Q: The target is an antibiotic biosynthesis monooxygenase from Streptomyces, and the binder is an antibody Fv.

Target: MTGDHRVLTLMWEARAPEGRGPDLLEWTRTRATELPDGPSAPLRTELFQAPQDRVLCLTWWRPEDGPDLPELPEPPPELITRAVHRWRFESVEVLAGT

Starting design: VH: QVQLQQSGAELVRPGTSVKISCKASGYDITLYFLGWVKQRPGHGLEWIGDIKQVNGHTNYNEKFKGKATLTADTSSSTAYMQLSSLTSEDSAVYFCATQIEYNVYWGQGTTLTVSS VL: DIQMTQSSSSFSVSLGDRTTITCKASEDVFIYVAWFQQKPGNAPRLLISGASNLGTGVPSRFSGSGSGKDYTLSITSLQTEDVATYYCQQDFTDPYTFGGGTKLEIK

Where do they meet?

A: The site centres on the target's Pro77–Phe89 stretch, a loop running into a strand, with Glu13, Arg15, Arg54, Glu71 and Glu74 nearby. Numbering is sequential along each chain. All structures and outcomes here are computed predictions, plausible but unconfirmed by measurement.

Q: What do heavy-chain Lys52Leu and His57Tyr, both in CDR-H2, do?

A: This variant scores above the start and becomes the current lead. Lys52 hydrogen-bonds to the target backbone at Pro77 and Ile80, whereas leucine rests against these nonpolar residues. Tyr57 reaches target Thr81, where histidine has no steady partner, and heavy-chain Asn59 gains a hydrogen bond to Thr81's backbone. The pair probably fits this loop better.

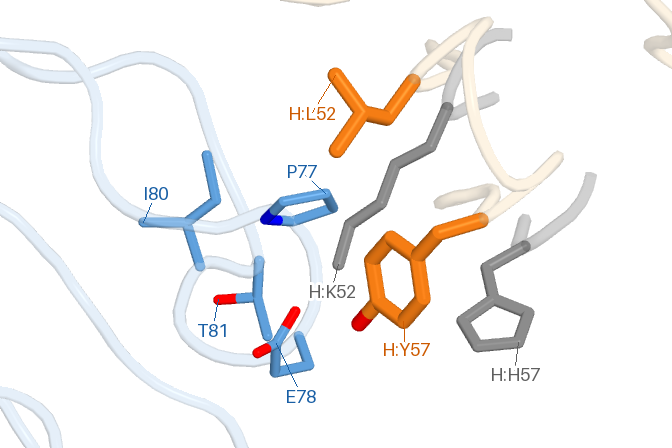
Heavy-chain Lys52Leu and His57Tyr near target Pro77, Ile80 and Thr81, with old side chains gray, new ones orange and target residues blue. Only one of the repeated predictions is pictured each time, with dashes for its possible hydrogen bonds; some don't hold up in repeat predictions, and the text doesn't count them.

Q: What about heavy-chain Leu31Pro in CDR-H1, with Leu52Arg?

A: It scores below the current lead, which stays. Proline settles against target Glu74, but arginine loses leucine's contact with Ile80, and heavy-chain Tyr57 and Asn59 let go of Thr81. A long, charged side chain may suit that loop poorly.

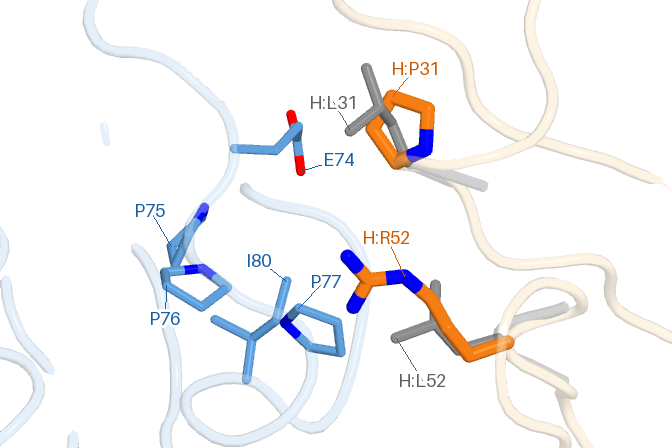
Heavy-chain Leu31Pro and Leu52Arg near target Glu74, Pro77 and Ile80.

Q: And light-chain Tyr32Leu in CDR-L1, with Gly50Pro in CDR-L2?

A: That scores far below the current lead and is dropped. Tyr32 lies against target Glu13, His85 and Trp87, while Gly50 grazes Trp87. Leucine lacks the flat ring and proline restricts the backbone, but the variant has no reliable placement to confirm either explanation.

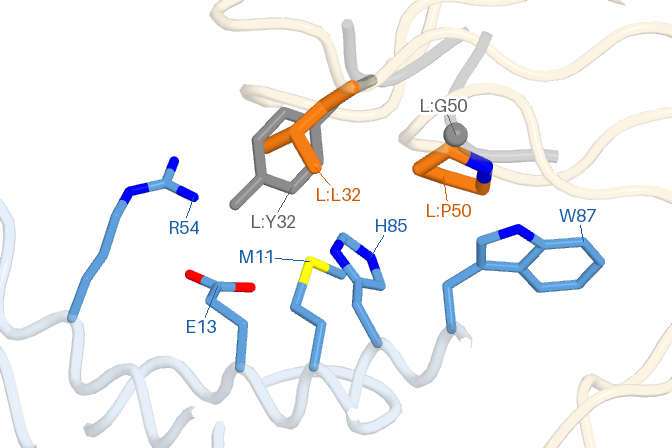
Light-chain Tyr32Leu and Gly50Pro near target Glu13, His85 and Trp87.

Q: How does heavy-chain Tyr32Val in CDR-H1 fare with Tyr102Phe in CDR-H3?

A: The current lead scores far above it. In the lead, Tyr32 touches target Glu74, and Tyr102 hydrogen-bonds to Glu71 while lying along Arg86, Trp87 and Arg88. Phenylalanine cannot make that bond and valine has less reach, though the new contacts are uncertain.

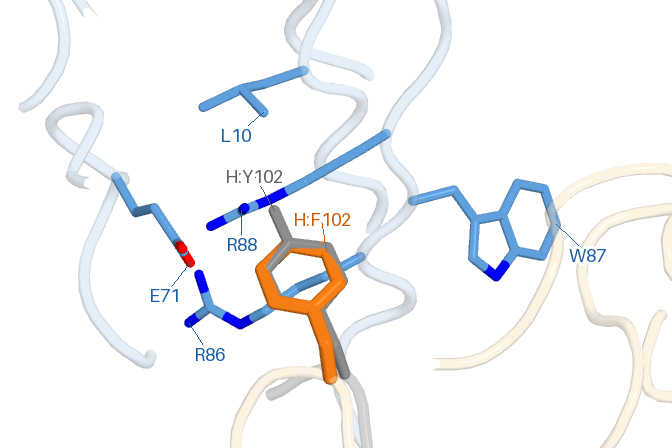
Heavy-chain Tyr102Phe near target Glu71 and Arg86–Arg88.

Q: Suppose heavy-chain Tyr102Asn comes with light-chain Ser49Tyr, in the framework?

A: The result scores far below the current lead, with no dependable arrangement. Asparagine probably covers less of the target strand, while tyrosine may crowd target Trp87, which Ser49 only brushes.

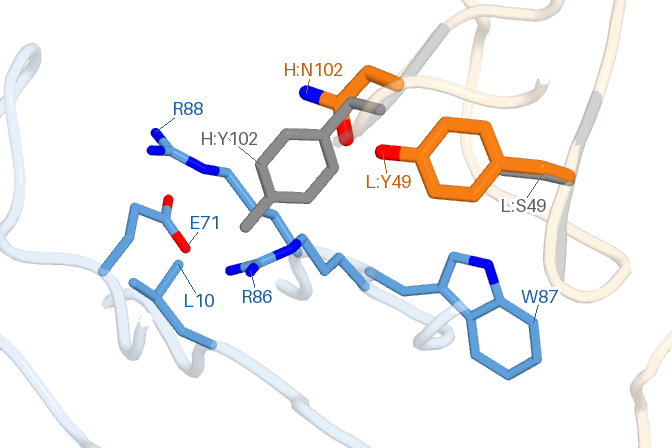
Heavy-chain Tyr102Asn and light-chain Ser49Tyr, laid onto the earlier design's pose, near target Glu71 and Trp87.

Q: What happens with heavy-chain Leu31Arg and Phe33Thr, both in CDR-H1?

A: They score about level with the current lead and are not kept. Arg31 only skims the target. Phe33 covers target Ile80 through Ala83, whereas threonine hydrogen-bonds to Ala83's backbone, and heavy-chain Asp50 gains a salt bridge to Arg82. These gains may offset losses that include heavy-chain Gln99's bond to the backbone of target Val84.

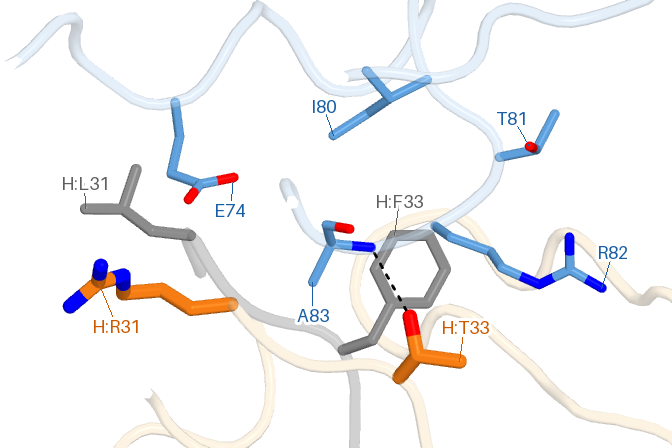
Heavy-chain Leu31Arg and Phe33Thr near target Glu74 and Ile80–Ala83.

Q: And heavy-chain Phe33Asn, with Asn59Tyr in CDR-H2?

A: This pair scores far below the current lead and cannot be placed with confidence. It removes both the ring covering the target loop and the amide bonded to Thr81. Since threonine is tolerated at 33 in another pairing, losing the ring may not be the whole explanation.

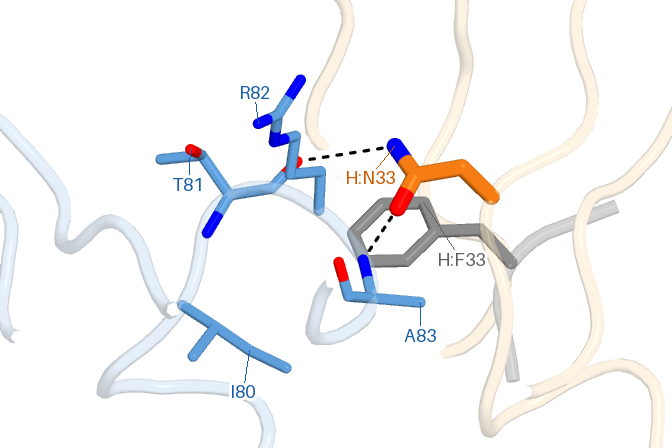
Heavy-chain Phe33Asn near target Ile80–Ala83.

Q: What of heavy-chain Glu101Trp in CDR-H3, with light-chain Gly50Phe?

A: It scores far below the current lead. Glu101 rests against target Arg86, an opposite charge, and Gly50 sits beside Trp87. Large rings may not fit there, although the variant's geometry is unresolved.

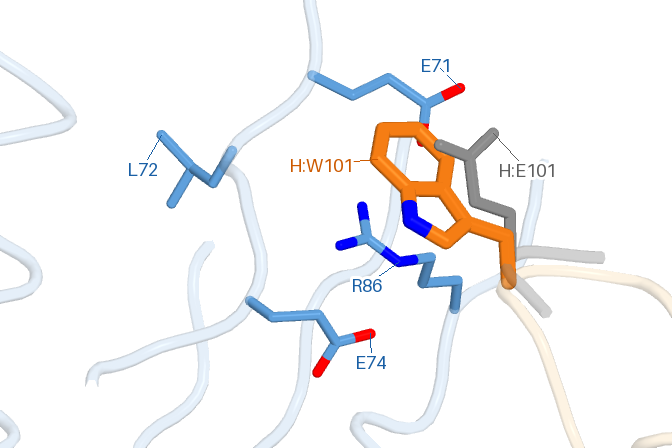
Heavy-chain Glu101Trp near target Glu71, Glu74 and Arg86.

Q: How about heavy-chain Gln99Glu in CDR-H3, with light-chain Tyr32Phe?

A: This also scores far below the current lead, without a trustworthy structure. Gln99 hydrogen-bonds to the backbone of target Val84, and glutamate replaces its amide with a charge that cannot donate such a bond. Phenylalanine removes the hydroxyl near target Glu13. Either could matter.

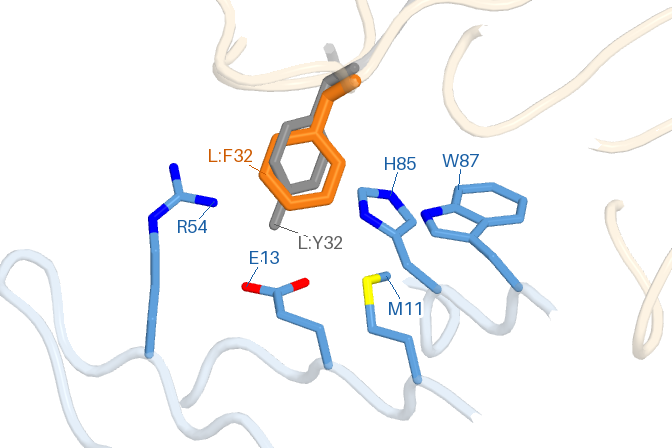
Light-chain Tyr32Phe near target Glu13, His85 and Trp87.

Q: And heavy-chain Tyr102Ile with light-chain Tyr32Ile?

A: Together they score far below the current lead. Both tyrosines contact target Trp87 and its neighbours, and branched isoleucines probably cannot reproduce those broad faces. No clear placement emerges.

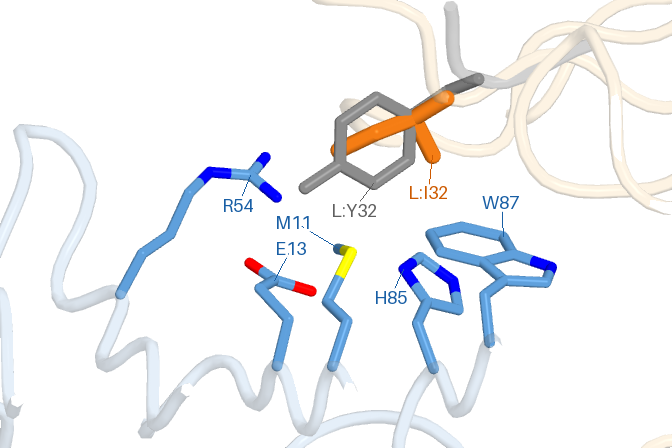
Light-chain Tyr32Ile near target Glu13, His85 and Trp87.

Q: What follows from heavy-chain Asn59Met and Tyr102Leu?

A: The variant scores far below the current lead. Its contacts are uncertain, but neither nonpolar side chain can supply the original hydrogen bonds to target Thr81 and Glu71.

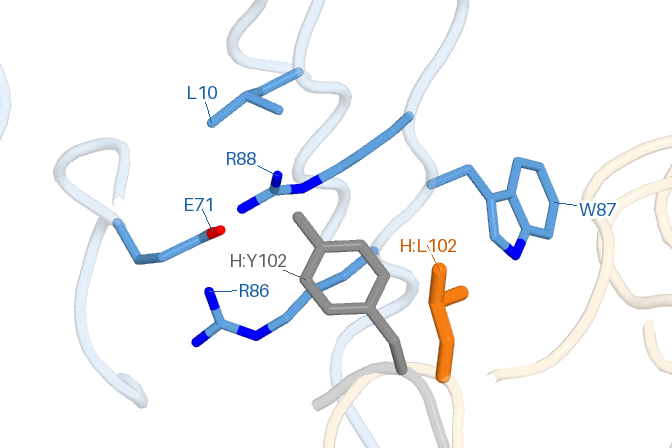
Heavy-chain Tyr102Leu, laid onto the earlier design's pose, near target Glu71 and Arg86–Arg88.

Q: What about heavy-chain Tyr32Ile and Leu52Phe?

A: The current lead scores far above this pair. Isoleucine loses tyrosine's contact with target Glu74, while phenylalanine meets Pro77 and Ile80 as leucine does. Light-chain contacts shift too: Ser49 gains target Trp87 as Ile31 loses it, and Asp91's backbone releases Arg82 and His85. The cost may be spread across the interface.

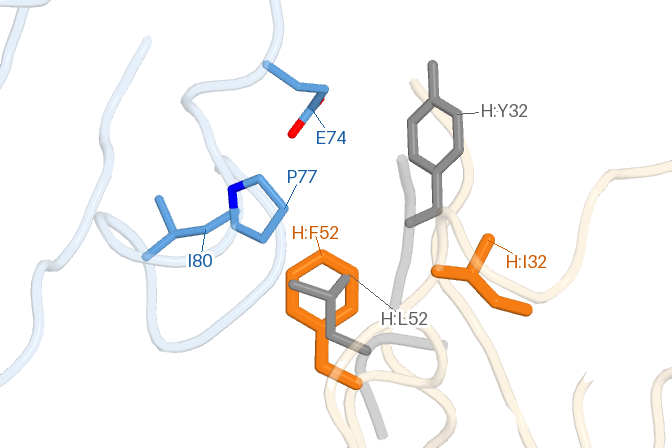
Heavy-chain Tyr32Ile and Leu52Phe near target Glu74, Pro77 and Ile80.

Q: And heavy-chain Tyr102Arg with light-chain Tyr32His?

A: That scores far below the current lead, with no reliable complex. Arginine may be repelled by target Arg86 and Arg88, and histidine offers Trp87 a smaller ring than tyrosine does.

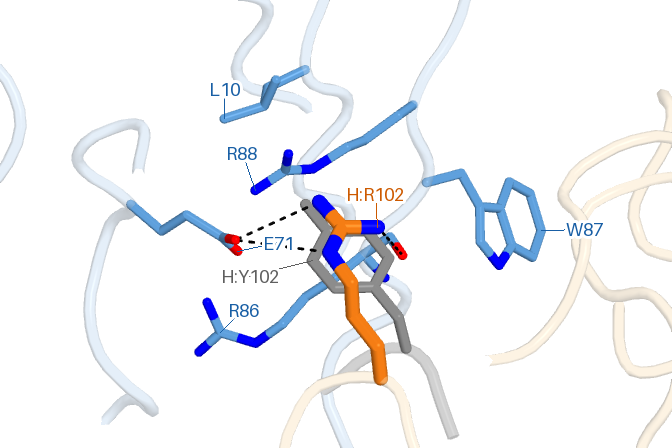
Heavy-chain Tyr102Arg near target Glu71, Arg86 and Arg88.

Q: What do light-chain Phe30Glu in CDR-L1 and Tyr96Lys in CDR-L3 do?

A: This variant scores above the current lead and replaces it. Phe30 has no steady partner, while glutamate just reaches target Arg54. Lysine gives up Tyr96's hydrogen bond and contact with target Arg82. Elsewhere, light-chain Tyr32 gains a hydrogen bond to Arg54, and light-chain Asp94 a salt bridge to Arg15. Better pairing with these target arginines may help, but the contacts do not show what lysine contributes.

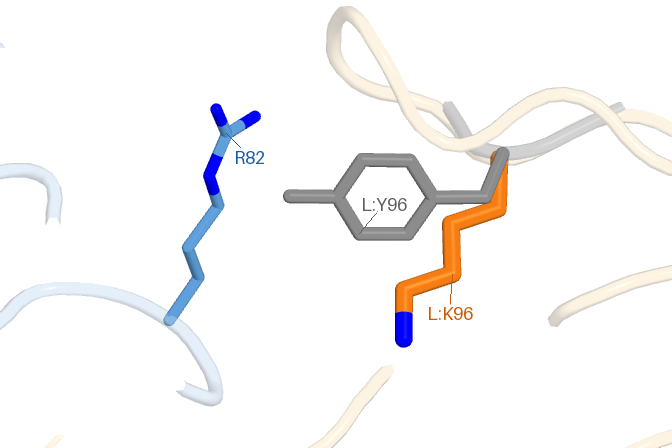
Light-chain Tyr96Lys near target Arg82.

Q: How do light-chain Tyr32Phe and, in CDR-L3, Thr93Asp fare?

A: They score below the current lead and are dropped. Thr93 grazes target Arg82, whereas aspartate forms a salt bridge with Arg15. Phenylalanine keeps the ring contacts but loses the hydrogen bonds to target Glu13 and Arg54, and light-chain backbone bonds to Arg82 also disappear. These losses seem to outweigh the added charge pairing.

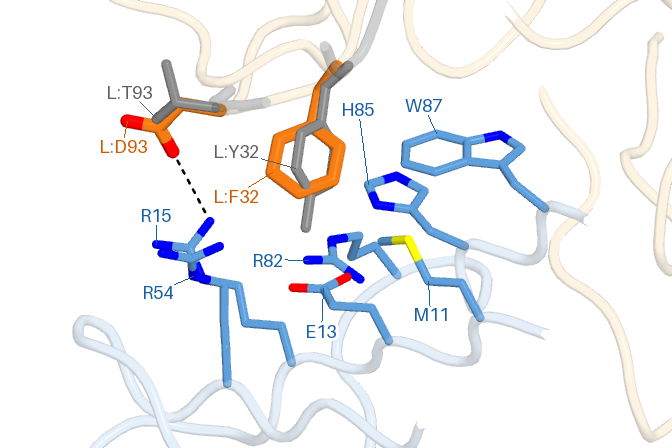
Light-chain Tyr32Phe and Thr93Asp near target Glu13, Arg15, Arg54 and Arg82.

Q: Which design is best overall?

A: The one carrying heavy-chain Lys52Leu and His57Tyr with light-chain Phe30Glu and Tyr96Lys. It scores far above the start, and its interface is confidently predicted.

Final design: VH: QVQLQQSGAELVRPGTSVKISCKASGYDITLYFLGWVKQRPGHGLEWIGDILQVNGYTNYNEKFKGKATLTADTSSSTAYMQLSSLTSEDSAVYFCATQIEYNVYWGQGTTLTVSS VL: DIQMTQSSSSFSVSLGDRTTITCKASEDVEIYVAWFQQKPGNAPRLLISGASNLGTGVPSRFSGSGSGKDYTLSITSLQTEDVATYYCQQDFTDPKTFGGGTKLEIK

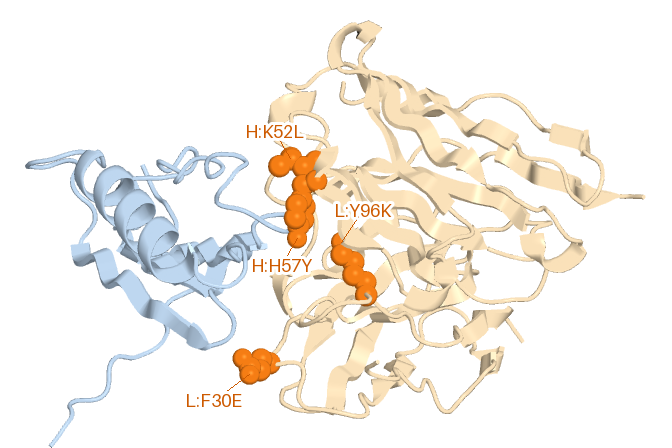
The whole final complex, with the target pale blue, the binder pale orange and side chains that differ from the start as orange spheres.

Q: What does this target want from a binder?

A: The predictions favor tyrosines at heavy-chain 102 and light-chain 32, with rings against the target strand around Trp87 and hydroxyls available to Glu71 and Glu13. Heavy-chain Gln99 and Glu101 and light-chain Ile31, Asn53 and Asp91 support that region.

Along the target's Pro77–Arg82 loop, they favor nonpolar or aromatic side chains, as in heavy-chain Phe33, Leu52 and Tyr57, plus Asn59's amide, with some latitude at 33. They also favor heavy-chain Tyr32 against target Glu74, and acidic light-chain residues at 30 and 94 near Arg54 and Arg15.

They disfavor replacing heavy-chain Tyr102 or either chain's Tyr32, adding bulk at light-chain 49 and 50 or heavy-chain 101, and giving up the amides that bond to the target backbone. Because every change comes paired with another, each single-position preference remains an inference.